An isoleucine on a helix of FtsE, a bacterial cell division ATP-binding protein, lies against the first and third helices of a 63-residue minibinder. Around it are other hydrophobic side chains, several arginines and a loop with exposed backbone groups.

Target sequence: MVRFENVSKTFPNRKQALYSVNFTIDDGEFVFLVGPSGAGKTTILRLIFRELIPTGGSIFVDALEVNKLKSKEVPYLRRKIGYIFQDFKILHSRTVAENIAVTLEILDKKKEEIDEKVKDILKIINLEDKKDYFPVQLSLGEIQRVAIGRAVVGDADIILADEPTGNLDPKTSWDIVKLLGNINKTGKTIIMATHNIDMVSSMKKRVLAVSGGKLVKTEKIVY

Starting binder: GLVEDLKEIVKKYGDDPEKLVAALKKLRDKIKKEYGPDSQEYKEFLILVFDLERYYGYELFDR

Backbone model:
């Protein structure tokens, strides 16, 4: 469960990005966060991840009051969250399988656990046959599938995707949204920020529309 | 290489946030000096540090 209670955010230059935002997203939901550039979508995601602290109000992820977490408590929140960026966060010097495995290896997880998790992720992202490929051998869509795999291999319950299809053509964008849908079917919560209204309109998922730092009705969004 | 260096740092200091951060900052400075701030090596280091911050509560670098 992710909950915003009267959340406001003003940056040091006195630009107010969010104005008393209120919503609840239940476990297992797939929610689109829509609106034009600069509407507050990325700010909302960064607040959930605790990269930003709200100027006012409260944010909850399960029992955690995010805005009040001490530094030593932030890992409990972030371990619940997989964050998918528009720019591809991958290691160009490593294969597909190595990209998925690397953080688990650094944390000195058991080889059997790593092998099992990598195998499961390769199946989810449909890249089993390319496990030994380097990123230079992949399409942009396949690269994003690897980045998604890296974000979810840590057993996060909540996936925040910030314009995950923004660099992709329409057909490839649909493939990525389908992948996120399959991840959602495993019980994970998906919050996907996007400006792609056509894609959103064709799906029967909940929509949170943002304009001018406020939640609005979908018909009031001005692009 | 980078993965082995990070693995050794985590193995040695994973239970000590202050020493972990200090060791990671030393590695950052070494990579930045040797390869430069625009290098693939430095970019990959930052990606891996971001991944590790999910497991350790200390903010290592400005983002």
């Amino acid at each position: 469960m992710v909950r915003f209670e009267n959340v406001s955010k003003t940056f040091p230059n006195r630009k107010q990005a969010l104005y008393s935002v209120n919503f609840t997203i239940d476990d297992g939901e797939f929610v689109f966060l829509v609106g034009p550039s600069g509407a507050g979508k990325t700010t909302i995601l960064r607040l959930i991840f605790r990269e930003l602290i709200p100027t006012g109000g409260s944010i909850f992820v399960d029992a955690l009051e995010v805005n009040k977490l001490k530094s030593k408590e932030v890992p409990y929140l972030r371990r619940k969250i997989g964050y998918i960026f528009q720019d591809f966060k991958i290691l160009h010097s490593r294969t597909v399988a190595e990209n998925i495995a690397v953080t688990l290896e650094i944390l000195d997880k058991k080889k059997e656990e790593i092998d099992e998790k990598v195998k499961d992720i390769l199946k989810i992202i449909n890249l089993e046959d390319k496990k030994d490929y380097f990123p230079v051998q992949l399409s942009l869509g396949e690269i994003q599938r690897v980045a998604i795999g890296r974000a979810v291999v840590g057993d996060a319950d909540i996936i925040l995707a910030d314009e995950p299809t923004g660099n992709l053509d329409p057909k490839t964008s649909w493939d990525i949204v389908k992948l996120l849908g399959n991840i959602n079917k495993t019980g994970k919560t998906i919050i996907m920020a996007t400006h792609n209204i056509d894609m959103v309109s064709s799906m029967k998922k909940r929509v949170l529309a943002v304009s001018g730092g406020k939640l609005v009705k979908t018909e009031k969004i001005v692009y | 290489g980078l993965v082995e260096d990070l693995k050794e740092i985590v193995k040695k200091y994973g239970d000590d946030p202050e020493k972990l951060v200090a060791a990671l900052k030393k590695l950052r400075d070494k990579i930045k000096k040797e390869y430069g701030p625009d290098s693939q090596e430095y970019k990959e280091f930052l990606i891996l540090v971001f991944d590790l911050e999910r497991y350790y509560g200390y903010e290592l670098f400005d983002r």

That isoleucine is the target's Ile106. All mutations are in the binder, and each variant is built on and compared with the best design so far. Structures and binding effects are model predictions, so experiments might show something different.

## Variant 1

What does L48D+Y56I+E59D do? Predicted affinity is much lower. The binder's Leu48, in helix 3, had rested against the target's Leu91, Val102 and Ile106, with Tyr56 on Leu107 and Glu59 paired with Arg78. The variant has no reliable placement. Burying a charged aspartate among hydrophobic side chains is a plausible cause.

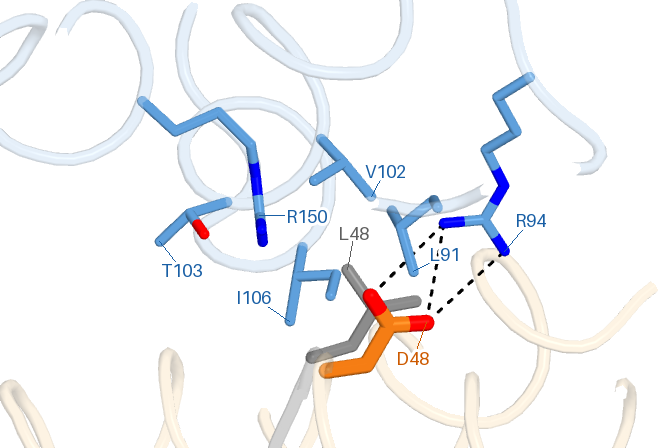
L48D near the target's Leu91, Val102 and Ile106, with the old side chain gray, the new one orange and target residues blue. Dashes in these pictures mark polar contacts in a single prediction; the text counts only contacts that most of the models share.

## Variant 2

How does K7I+D51E+E59K+R63F fare? Predicted binding is sharply reduced. The binder's Asp51 had both a hydrogen bond to the target's Thr103 and a salt bridge to Arg150; the longer glutamate keeps only the bridge. Lys59 gives up the pairing with Arg78, and Phe63 finds no steady partner. Binder positions 7, 10 and 48 all leave Ile106, suggesting a loosened hydrophobic core.

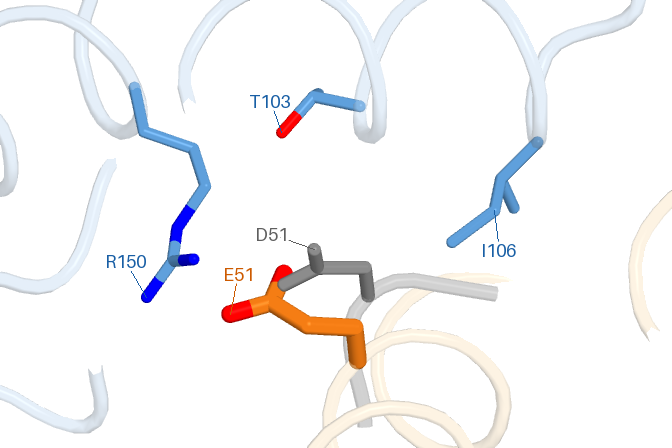
D51E beside the target's Thr103, Ile106 and Arg150.

## Variant 3

What follows from K7F+E44V+R54L? Predicted affinity falls steeply. The binder's Lys7 had lain against the target's Ile106, Arg54 had only grazed the surface, and Glu44 had hydrogen-bonded to the loop at His92 and Ser93. Valine's side chain cannot make those bonds, which may be why no convincing complex emerges.

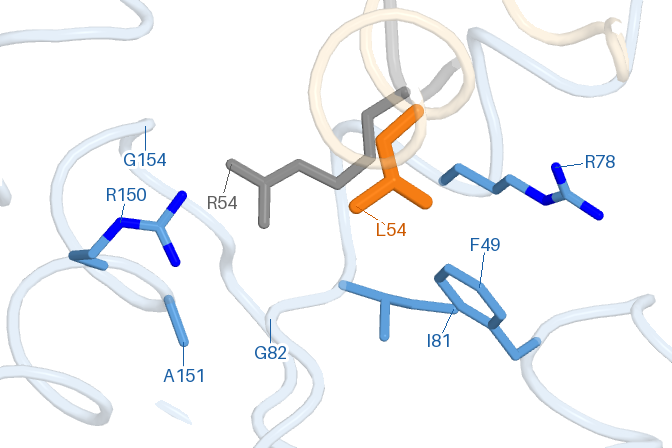
R54L, with the variant laid onto the earlier pose, near the target's Phe49, Arg78 and Arg150.

## Variant 4

What happens with L52D+R63L? Predicted binding is greatly reduced, and the binder's position becomes uncertain. Leu63 removes a positive charge from beside the target's Arg78, but Asp52 replaces a leucine that covered the target's Ile106 and Leu107. Charge on that nonpolar surface seems the likelier problem.

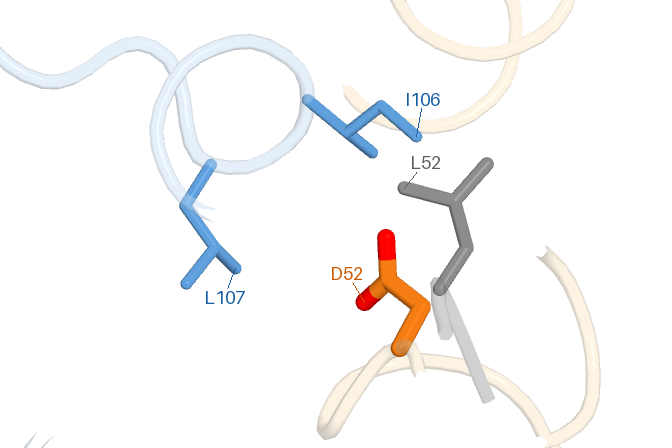
L52D beside the target's Ile106 and Leu107.

## Variant 5

And L6Q+K7D+D51E+Y56F? Predicted affinity is far lower, with no dependable pose. The binder's Leu6 and Lys7 had both leaned on the target's Ile106 from helix 1, and glutamine and aspartate offer less hydrocarbon for that job. Asp51's fit to Thr103 and Arg150 and Tyr56's contact with Leu107 may also be disturbed.

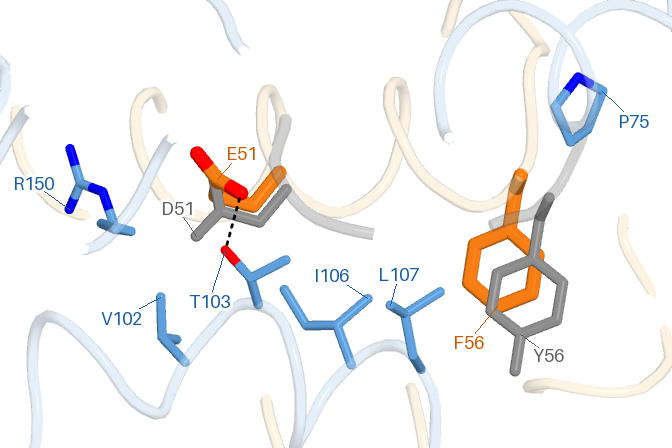
D51E and Y56F near the target's Thr103, Leu107 and Arg150.

## Variant 6

What is the effect of F50W+Y56F? Predicted binding is essentially unchanged. The binder's Trp50 keeps phenylalanine's contacts with the target's Phe49 and Phe85 and also reaches Tyr83, while Phe56 slips off Leu107. A gain and a loss may cancel, or both may be minor. The starting design stays.

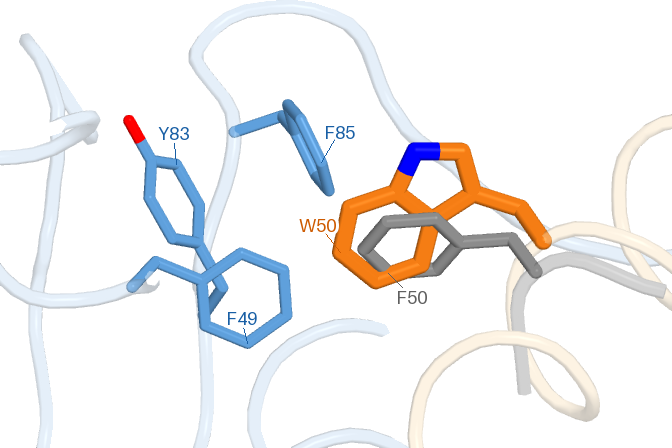
F50W among the target's Phe49, Tyr83 and Phe85.

## Variant 7

Where does Q40S+L48Q+Y55E+G57D lead? To much lower predicted affinity and no trustworthy complex. The binder's Gln40 and Gly57 were peripheral, but Leu48 sat in the hydrophobic patch and Tyr55 lay against the target's Arg79 and Leu107. Making both polar probably removes important packing.

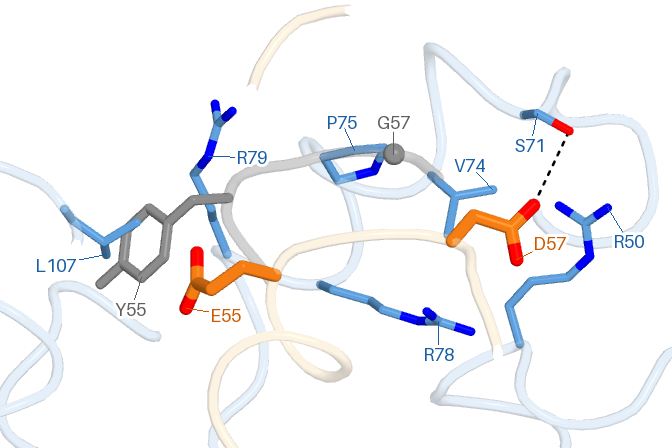
Y55E and G57D near the target's Pro75, Arg79 and Leu107.

## Variant 8

What comes of L6A+L48F? Predicted binding is heavily reduced. The binder's Ala6 no longer reaches the target's Ile106, and Phe48 keeps Val102 and Ile106 but loses Leu91. Val3 and Val10 in helix 1 also lose their contacts. Both replacements are hydrophobic, so size and shape appear to matter too.

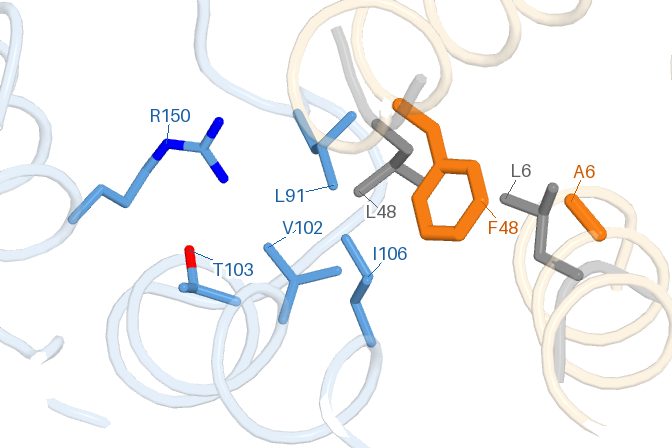
L48F and L6A near the target's Leu91, Val102 and Ile106.

## Variant 9

How does Q40Y+I47F+E53D+E59Y compare? Predicted affinity is far lower. Yet the binder's Tyr40 bonds to the backbone of the target's His92 and Ser93, Phe47 adds Ile90 and Arg150 to isoleucine's contacts, and Asp53 pairs with Arg78. Glu44 loses its bond to His92, and Tyr59 trades a salt bridge for a hydrogen bond. The contacts do not readily explain so large a drop.

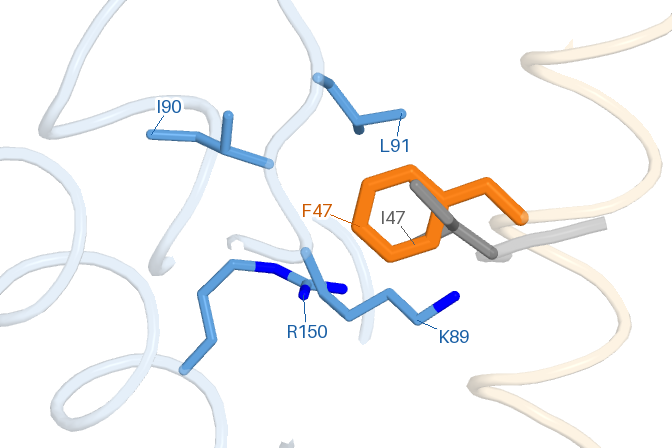
I47F against the target's Lys89, Ile90, Leu91 and Arg150.

## Variant 10

What does V3T+F50L+R54E+Y56N bring? A large reduction in predicted binding. The binder's Thr3 adds a hydrogen bond to the target's Arg94, but Leu50 leaves Phe49, and charged Glu54 settles against Phe49, Tyr83 and Phe85. Asn56 only brushes Leu107, and Leu52 loses it. Poorer cover of these hydrophobic surfaces is a likely contributor.

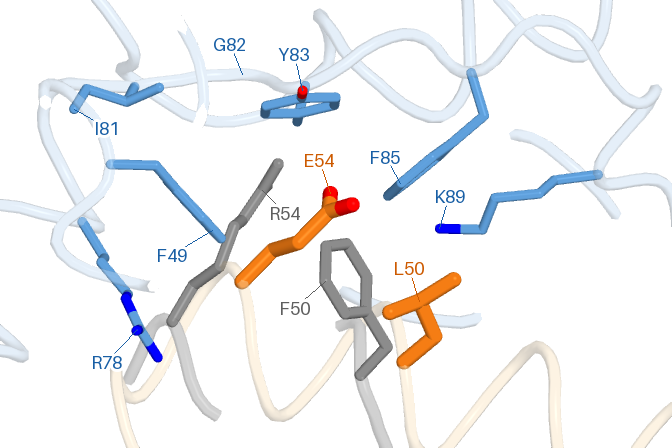
R54E and F50L near the target's Phe49, Tyr83 and Phe85.

## Variant 11

What about E44A+Y56H+R63F? Predicted affinity is much lower, and the binder shifts. Its Ala44 cannot keep glutamate's bonds to the target's His92 and Ser93, and Phe63 makes no lasting contact. His56 now bonds to Thr103 and the backbone of Arg79, while Asp51 loses its bond to Thr103. The new bonds apparently do not replace the old anchors.

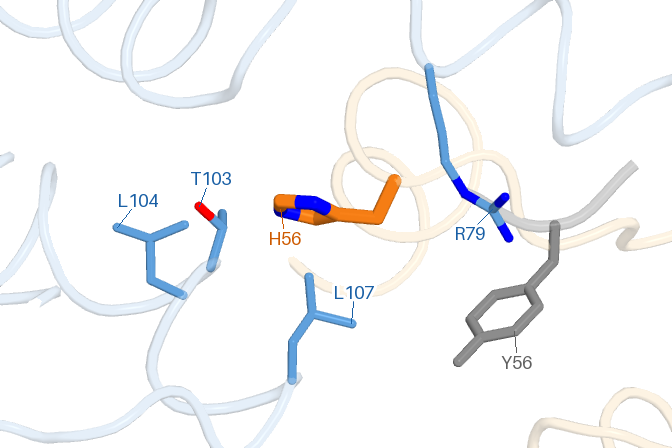
Y56H, with the old binder laid onto the new pose, near the target's Arg79, Thr103 and Leu107.

## Variant 12

How does Q40E+K43R+Y58F turn out? Predicted binding is improved. All three positions had little or no contact. Now the binder's Glu40 hydrogen-bonds to the target's His92, Arg43 to the backbone of Phe88 and Ile90, and the backbone of Phe58 to Arg78. Arginine's guanidinium suits exposed carbonyls, though no mutation can be credited alone. All three carry forward.

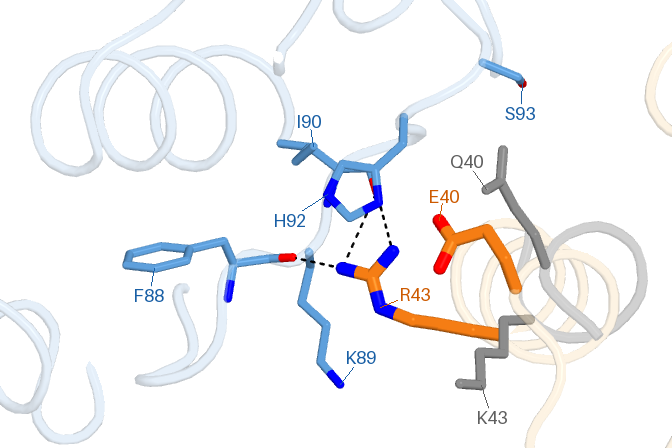
K43R and Q40E beside the target's Phe88, Ile90 and His92.

## Variant 13

What does R54N+E59D change? Predicted affinity is higher. In the best design so far, the binder's Arg54 touches the target's Phe49 and Arg78 and bonds to the backbone of Ile81 and Ala151. Asn54 keeps only Phe49, while Asp59 preserves the salt bridge to Arg78. Elsewhere, the binder's Ile47 gains Ile90 and Tyr55 bonds to Lys109. Removing a bulky cation near Arg78 may let the helix seat better. Both mutations are kept.

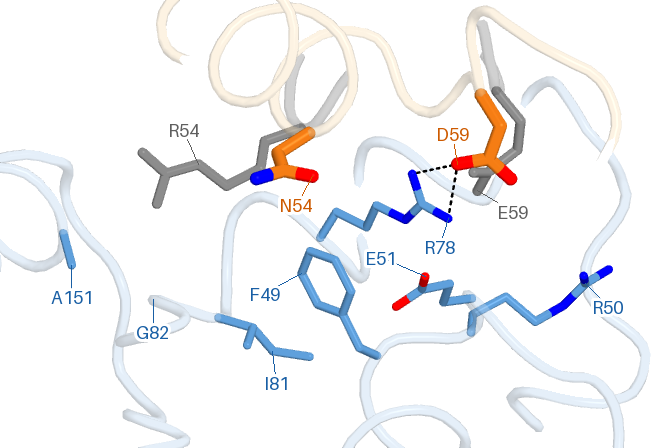
R54N and E59D near the target's Phe49, Arg78 and Ile81.

## Variant 14

What results from V10L+E44Q+I47W+D51Q? Predicted binding is severely reduced, and no pose is convincing. The binder's Glu44 and Asp51 lose their charges, ruling out the salt bridge to the target's Arg150. Larger side chains also replace Val10, on Ile106 and Leu107, and Ile47, on the loop from Lys89 to Leu91. Lost charge and crowding could both contribute.

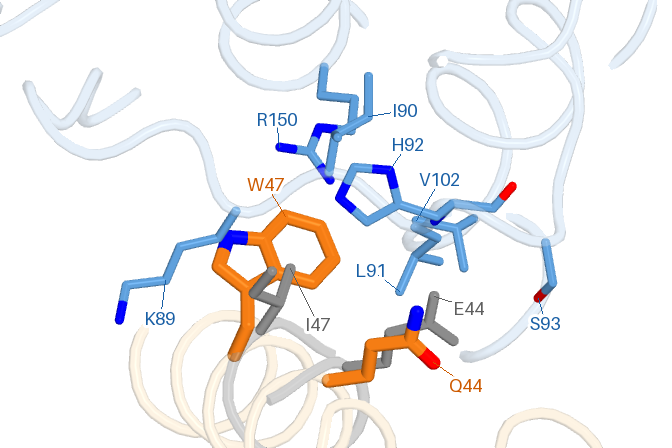
I47W and E44Q near the target's Lys89, Leu91, His92 and Ser93.

## Variant 15

And R43L+L52R+E53K+F58Y? Predicted affinity drops a long way, with no reliable placement. The binder's Leu43 cannot make arginine's bonds to the target's Ile90 and His92. Arg52 puts charge where leucine met Ile106 and Leu107, while positions 53 and 58 had bordered Arg78, which might repel the new lysine. The causes cannot be separated.

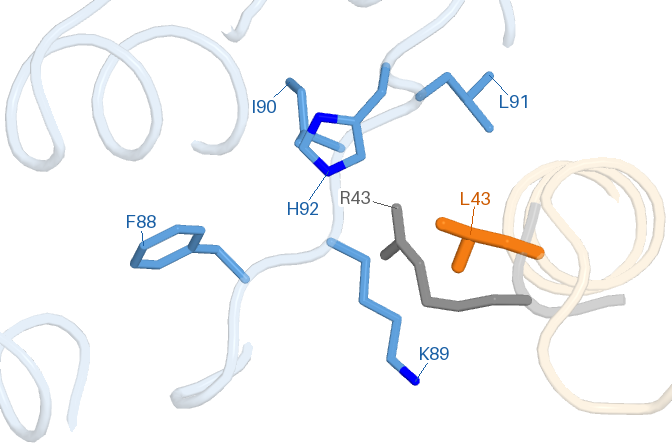
R43L beside the target's Phe88, Ile90 and His92.

## Variant 16

How does K7L+V10I+E44A+L52I do? Predicted binding is strongly reduced. The binder's Leu7 keeps lysine's contacts, but Ile10 and Ile52 both lose the target's Leu107, and Leu6 and Leu48 leave Ile106. As in variant 11, Ala44 gives up the loop bonds and Asp51 loses its bond to Thr103, hinting that Glu44 helps position helix 3.

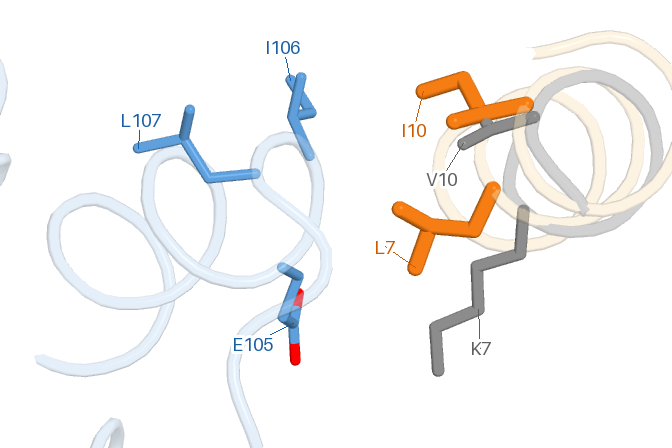
K7L and V10I near the target's Glu105, Ile106 and Leu107.

## Variant 17

What happens with K25E+L46R+F50W+E53Q? Predicted affinity is higher. The binder's Glu25 and Arg46 make no steady target contact, Gln53 only skims the target's Arg78, and Trp50 keeps Phe49 and Phe85. The new contacts come from the binder's unmutated Arg63, which bonds to the target's Tyr83 and lies against the target's Arg46 despite their like charges. The benefit may be indirect, and its source is unclear. All four mutations carry forward.

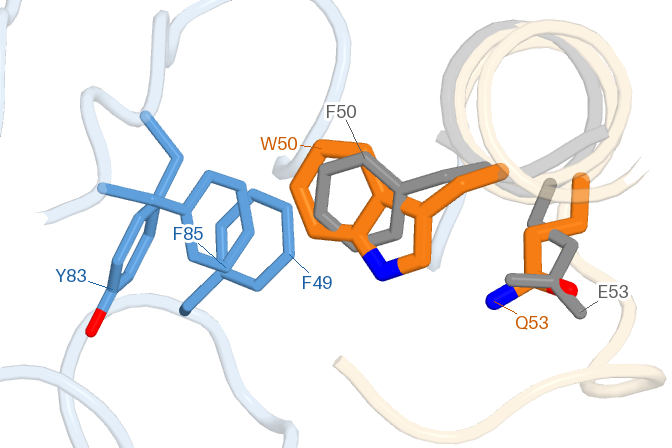
F50W and E53Q, with the target's Phe49, Tyr83 and Phe85.

## Variant 18

What does E40V+L48F+Y55K+R63E do? Predicted binding is greatly reduced. The binder's Val40 loses the target's His92, and Lys55 keeps only its backbone bond to Arg79. Glu63 gives up all of arginine's contacts, including salt bridges to the target's Glu51 and Asp162, which would repel it. Phe48 retains leucine's partners, so the other losses are easier to implicate.

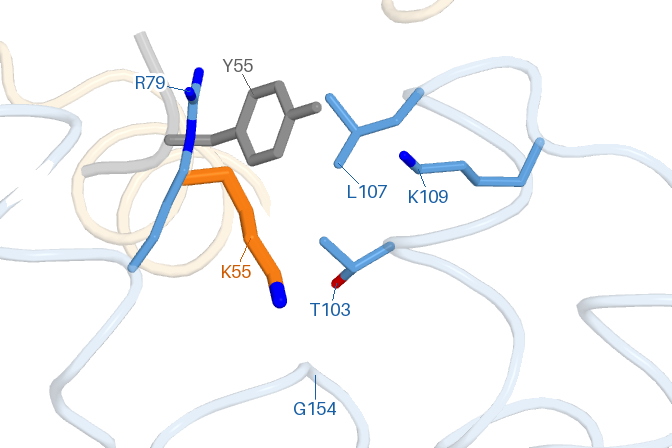
Y55K near the target's Arg79, Leu107 and Lys109.

## The final design

The best design overall is variant 17, carrying K25E+Q40E+K43R+L46R+F50W+E53Q+R54N+Y58F+E59D. Its modelled interface is confident, and its predicted affinity is far higher than the starting design's.

Final binder: GLVEDLKEIVKKYGDDPEKLVAALEKLRDKIKKEYGPDSEEYREFRILVWDLQNYYGFDLFDR

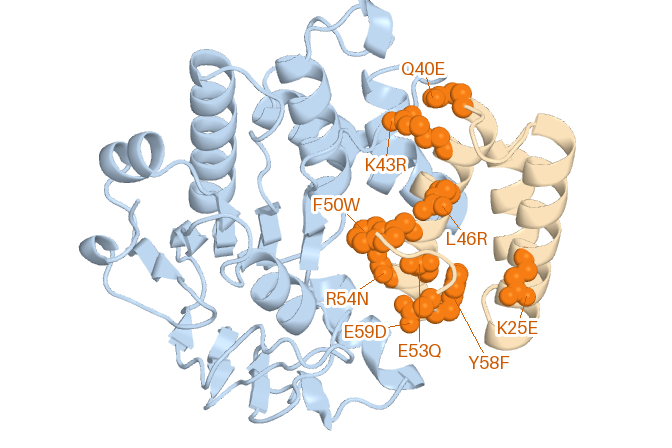
The final complex, with the target pale blue, the binder pale orange and side chains that differ from the start as orange spheres.

## What FtsE asks of a binder

The predictions favor aliphatic cover for the target's Leu91, Val102, Ile106 and Leu107, supplied by the binder's Leu48 and Leu52 and backed by Val3, Leu6 and Val10. Tyr55 extends this packing to the target's Arg79, and phenylalanine or tryptophan at binder position 50 suits the target's Phe49 and Phe85.

Around that core they favor well-placed polar groups. The binder's Glu40, Arg43 and Glu44 bond to the target's loop from Phe88 to Ser93, with Ile47 packed alongside. Its Asp51 serves both Thr103 and Arg150, an acid at 59 pairs with Arg78, the compact Asn54 fits nearby, and Arg63 reaches the target's Glu51 and Asp162.

The predictions argue against polar or charged residues at binder positions 48 and 52, replacing Glu44 or Asp51, and shrinking Leu6 or enlarging Ile47 or Leu48. Every variant combines mutations, so these position-by-position preferences remain inferences.